Client: The target is the bacterial enamine deaminase RidA: MGDVRRELSNPPGVHPPQAHYSHVARAGQTLYISGQLAMDASGAVVGVGDARAQARQCYANLTAILAHYGGRLGHLVKTTTYITHWAYRPLVAAARDELFPAPPYPANTLVVVQGLAEPQFLVEIEGIAVLD

The starting binder is a nanobody: QVQLVETGGGLVQPGGSLRLSCTASGFDFLDSVMNWVRQAPGKGLEWLSGIIVIFDTKSYADSVKGRFTISRDNAKNTLYLQMNSLQPDDTAVYFCARGPFGPDNGGISKMDYWGQGTQVTVSS

Predicted structure:
């Protein structure tokens, strides 16, 4: 019987956390990944007014995080997708279709919320990954 | 089997340019993060640049920003490094490697596949 090992980290290649949280908590082969916003590694907002571009940037951040642990988008088992208007749903879906073109697909929850951390953010995506 | 093969190295005069290529096989290149790393004579490994291939998201070390450009051709599974304004201290063996995306040397120990390297020599 051993202790569960937990590692909290902020991988390089994404913007630093914008508050007191970690980008990733790792427990064994499972990664719990904080919601990603449309900010590039320099901290610049990407895709203002463009929900598809923002979704792509959220996935780019997830990809950079996963690669730090030897993973890929294919290791995602669950995403939760937050959008600020229902009109953005087809735009986020287009980004997902591009990135997950064939089954099996990760589980997903999509919800419309009143707002995200700042008004320019239209999309936020969090994830859970299981590594090989 | 995973293979990374670098080409394009050689001898160049200071101020000159070279373009390195890295042909990838044995893995899904589009679904990867690729990097350029160099080792100067008698020095440790230095991360230069990385790219998230599918997004064309690029990052550069400060030492090469503005002079080097990473790119790729997804149809050819090929990664490139365009090196301009080369100086003698750019002399090194240059490697492509698959591994984390980030603007520092901390990811070098996490690269899981490496090419054999190509020599670049900048000398008058």

Where do they meet?

Consultant: On a mostly helical patch of the target. The binder's CDR2 lies against the helix carrying target R56 through A64, and against target L99. CDR1 reaches target A67 and R72, while CDR3 covers target A64, H68 and the loop at P12 and G13. Numbering is sequential along each chain, not by an antibody scheme. All structures and binding effects here are computed, and it would take experiments to confirm them.

Client: What does D28N do in the binder's CDR1?

Consultant: D28 has no consistent contact with the target. The predicted effect is negative, and the mutant cannot be placed reliably. Asparagine keeps the size but removes the charge, which may matter, though the contacts offer no explanation.

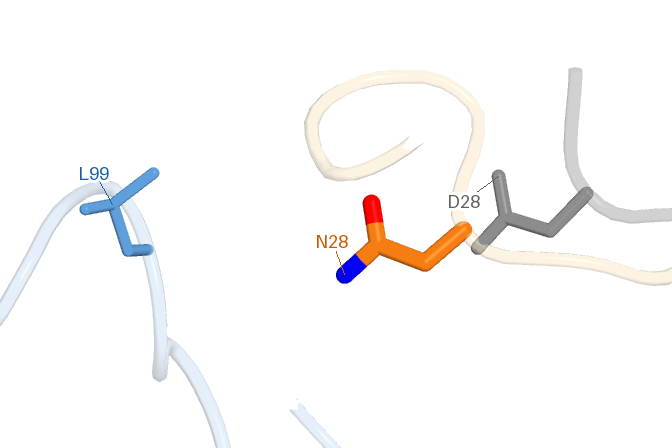
Binder D28N near target L99, with the old side chain gray, the new one orange and the target blue. These views use one predicted model apiece and draw its polar contacts as dashes; the discussion ignores those that don't recur across predictions.

Client: And P100G, in CDR3?

Consultant: P100 rests against target H68. Here the predicted effect is strongly negative, with no dependable binding pose. Glycine removes the ring and frees the backbone, so it probably costs both contact surface and loop rigidity.

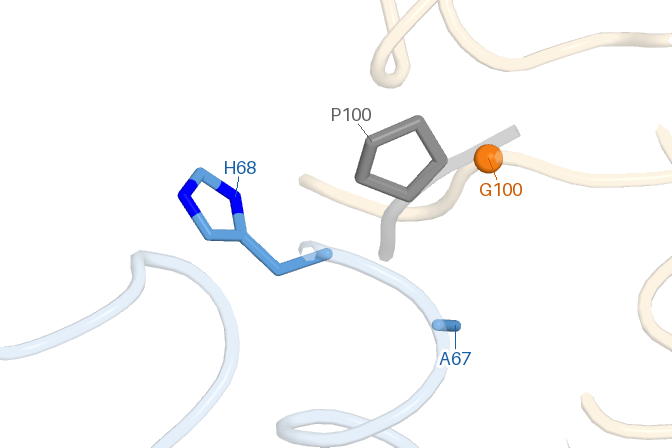
Binder P100G beside target A67 and H68.

Client: Binder K110 also lies against target H68. What about K110G?

Consultant: It has a large negative predicted effect, and the binder's position becomes uncertain. The long lysine side chain may be needed to cover H68, or glycine may loosen CDR3.

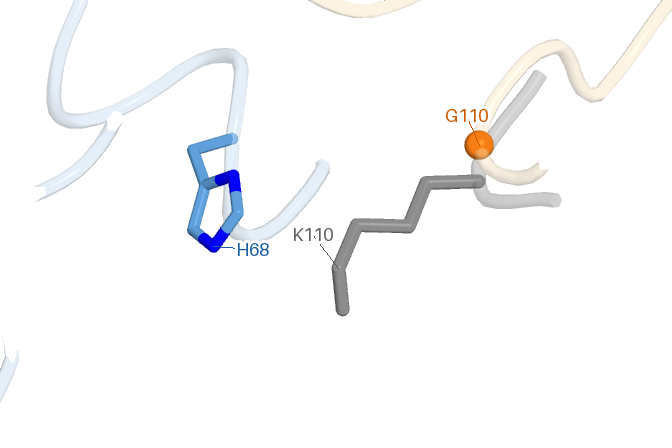
Binder K110G with target H68.

Client: How does F101Y fare?

Consultant: Binder F101 sits against target G13 and A64. The prediction is strongly negative, and no clear pose emerges. Tyrosine adds only a hydroxyl, which suggests that this spot lacks either the room or a polar partner for it.

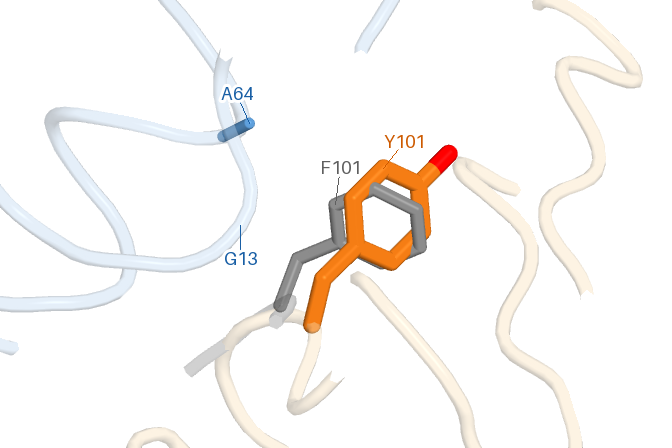
Binder F101Y next to target G13 and A64.

Client: What happens with D31L?

Consultant: Binder D31 lies against target R72 and forms a salt bridge with it. The predicted effect is strongly negative, leaving no trustworthy pose. Leucine has a similar branched shape but no charge, so the loss of polar pairing is a likely cause.

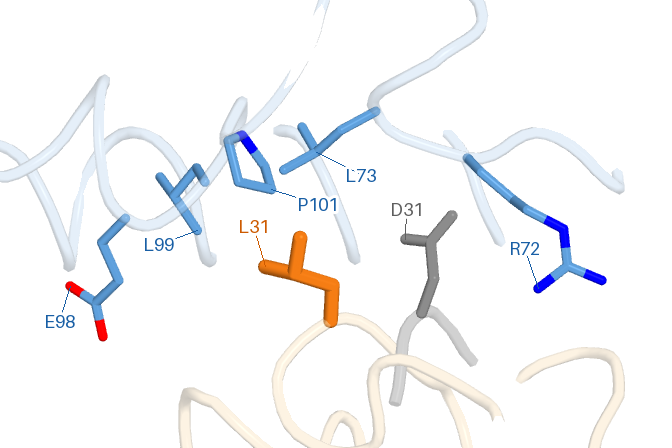
Binder D31L among target R72, L73, E98 and L99.

Client: What if binder F101, over target G13 and A64, is changed by F101L?

Consultant: That comes out negative in the prediction, though less so than F101Y, and the pose is again unresolved. Leucine stays hydrophobic but gives up the flat ring. Together, these mutants suggest a preference for an aromatic side chain without a polar tip.

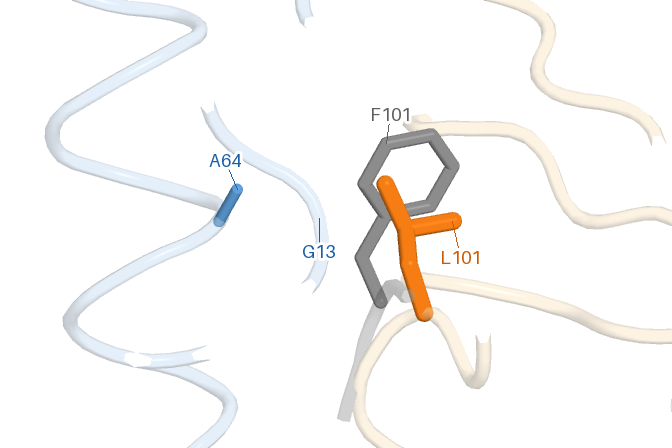
Binder F101L with target G13 and A64.

Client: And P100A, replacing the proline against target H68?

Consultant: The predicted effect is neutral, so the starting design remains the parent. Alanine only grazes target A67 and H68. The proline ring thus seems dispensable, and glycine's problem may be its flexibility or its complete lack of a side chain.

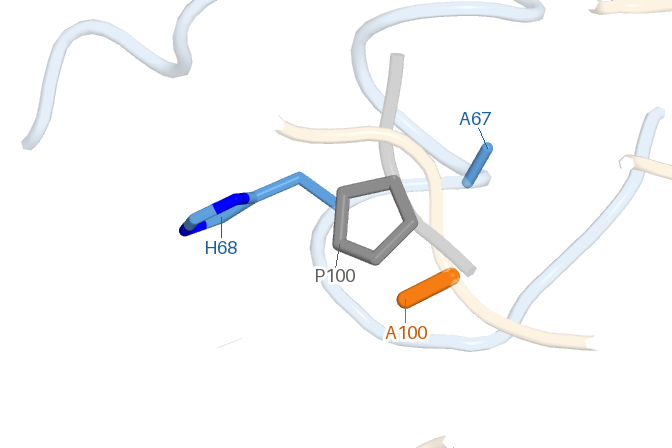
Binder P100A beside target A67 and H68.

Client: What about its neighbour, with G99Y?

Consultant: Binder G99 just brushes target A67. The mutation's predicted effect is large and negative, and there is no reliable pose to inspect. A bulky ring may crowd the end of the target helix, or CDR3 may need a backbone shape that glycine allows.

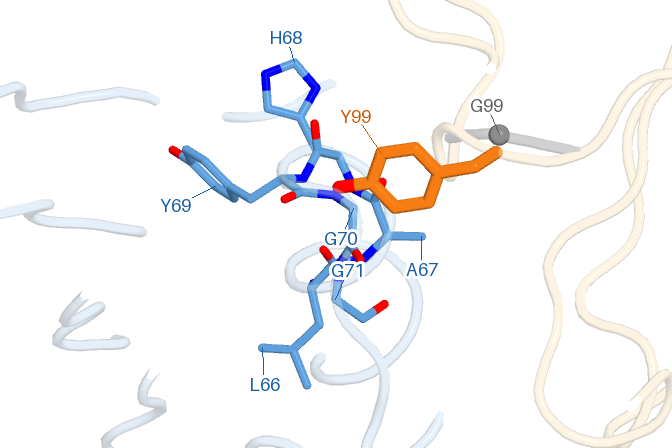
Binder G99Y, overlaid on the parent's pose, with target L66 through G71.

Client: What does F55V do in CDR2?

Consultant: F55 contacts target R56, Y59, A60 and L99. The predicted effect is positive, and this mutant becomes the parent. V55 sits against target R56, Q57 and A60, and the binder shifts. Binder L30 now meets target E98 and L99, and binder D31 meets target L73. Meanwhile, binder I52 leaves target T63, and binder F101 leaves target A64. The smaller side chain probably lets CDR1 settle closer, so the benefit may lie largely away from the mutation.

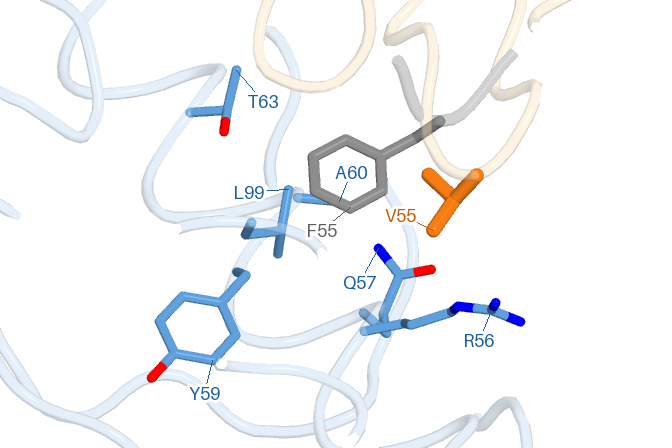
Binder F55V among target R56, Q57, Y59, A60 and L99.

Client: How about P100I on that parent?

Consultant: Binder P100 now touches both A67 and H68 of the target. The effect is predicted to be positive, so P100I joins F55V in the parent. Isoleucine lies against A67 alone. Its branched hydrophobic side chain may fit the alanine's methyl group better while still restraining the backbone, consistent with alanine being tolerated and glycine disfavoured in the starting design.

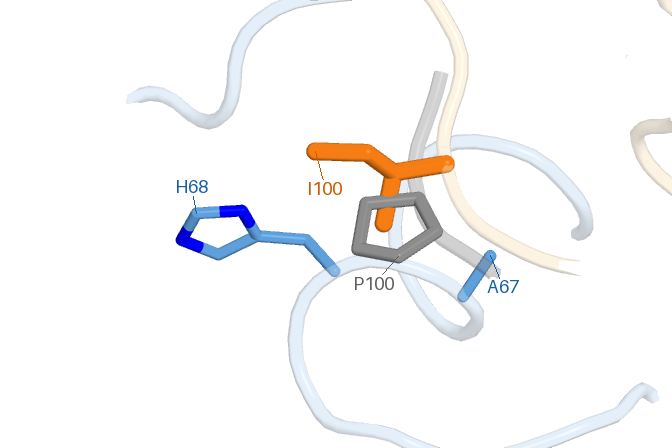
Binder P100I with target A67 and H68.

Client: And G102L, further along CDR3?

Consultant: G102 makes no lasting target contact. The prediction is negative, so glycine stays. Leucine only skims target P12 and G13, probably too little gain to offset disturbing a loop shape that suits glycine.

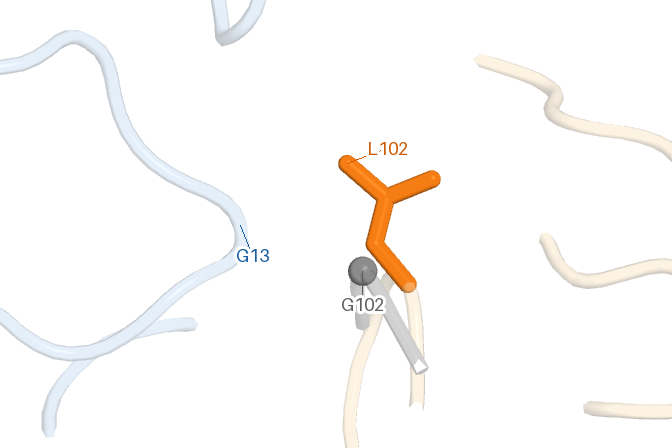
Binder G102L near target G13.

Client: What does D31E do?

Consultant: In this parent, binder D31 hydrogen bonds to target T63 and to the backbone of target L73, and also rests against L73. The predicted effect is strongly negative, with no convincing pose. Glutamate keeps the charge but is one carbon longer, which probably misplaces the carboxylate for those bonds.

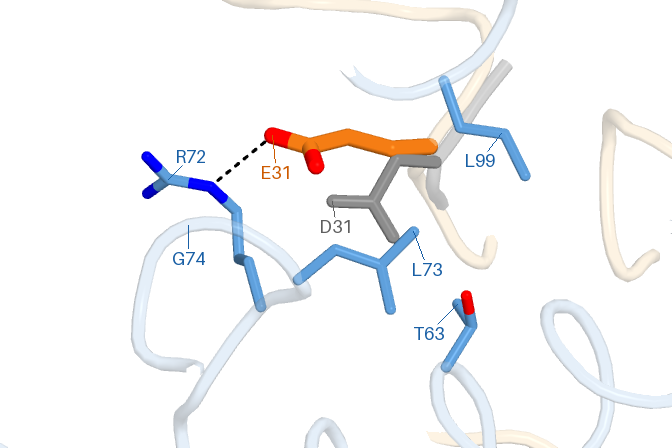
Binder D31E among target T63, R72, L73 and G74.

Client: And D31L, now that the aspartate's partners are target T63 and L73?

Consultant: As in the starting design, a large negative effect is predicted, and the mutant has no well-defined placement. Leucine's side chain cannot hydrogen bond, and any hydrophobic contact with L73 apparently fails to compensate.

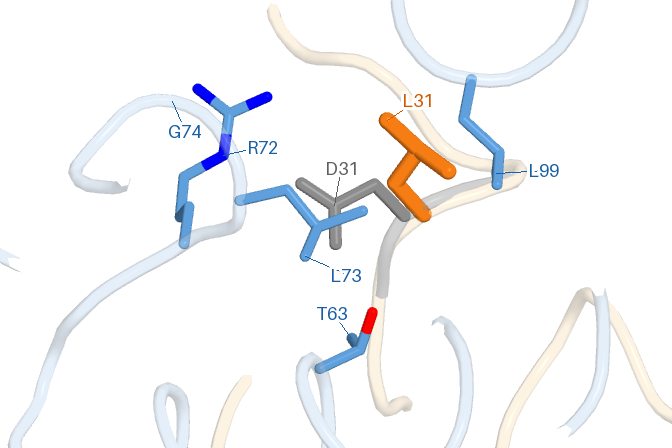
Binder D31L with target T63, R72, L73 and G74.

Client: What about I54Y in CDR2?

Consultant: I54 touches target R56, A60 and L99, and its backbone hydrogen bonds to R56. This mutation has a positive predicted effect and is added to the parent. Y54 lies against target R56, E98 and L99 and hydrogen bonds to E98. The A60 contact and the backbone bond are gone, as is binder V55's contact with target Q57. A broad ring with a polar tip probably suits this mix of charged and hydrophobic neighbours.

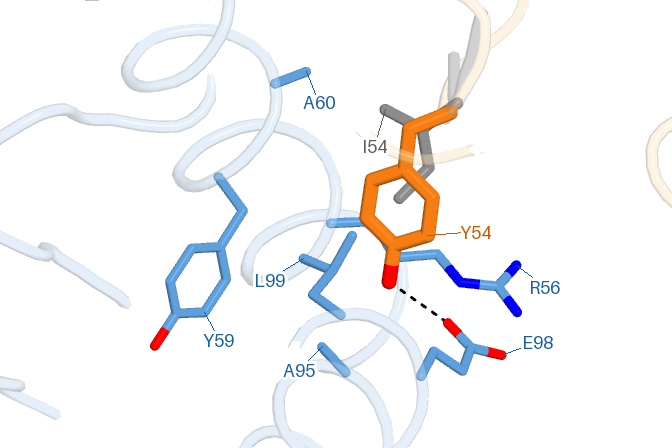
Binder I54Y among target R56, A60, E98 and L99.

Client: With Y54 in place, how does D31E fare?

Consultant: Binder D31 still bonds to target T63 and the L73 backbone. The predicted effect is strongly negative, so aspartate stays. E31 touches L73 but loses the hydrogen bonds, the binder shifts, and its F101 loses contact with target A41. This supports the idea that reach matters here, and charge alone is not enough.

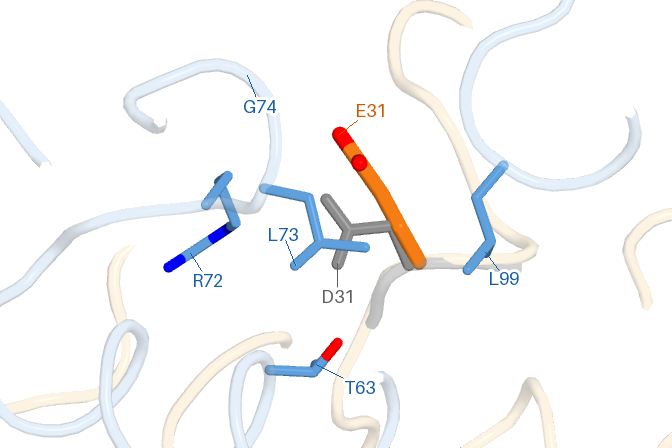
Binder D31E beside target T63, R72, L73 and L99.

Client: Which design comes out best overall?

Consultant: The one carrying I54Y/F55V/P100I: QVQLVETGGGLVQPGGSLRLSCTASGFDFLDSVMNWVRQAPGKGLEWLSGIIVYVDTKSYADSVKGRFTISRDNAKNTLYLQMNSLQPDDTAVYFCARGIFGPDNGGISKMDYWGQGTQVTVSS

Its predicted binding is far better than the starting design's, although confidence in the modelled interface is only moderate.

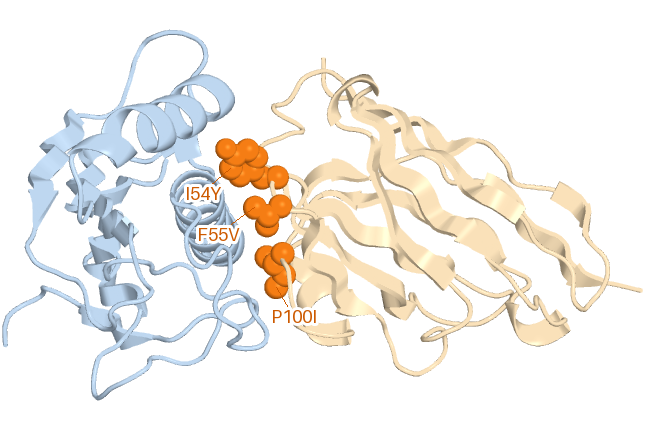
The whole complex, with the target pale blue, the binder pale orange and the I54Y/F55V/P100I side chains as orange spheres.

Client: So what does this target want from a binder?

Consultant: The predictions favour aspartate at binder position 31, bonding to target T63 and the L73 backbone. In CDR2, they favour tyrosine at 54, reaching target E98 and L99, and a compact valine at 55 against target R56 and A60. In CDR3, they favour isoleucine at 100 on target A67, phenylalanine at 101 against target G13 and A41, and lysine at 110, which lies on target H68 and bonds to its backbone.

Other modelled contacts are not probed by mutation. Binder L30 meets target E98 and L99, and binder I52 meets target A60. Binder D112 forms a salt bridge with target R72, though binder R98 puts a like charge nearby.

The predictions argue against lengthening D31 or making it hydrophobic, replacing D28 with asparagine, putting glycine at 100 or 110, swapping F101 for tyrosine or leucine, and adding bulk at G99 or G102.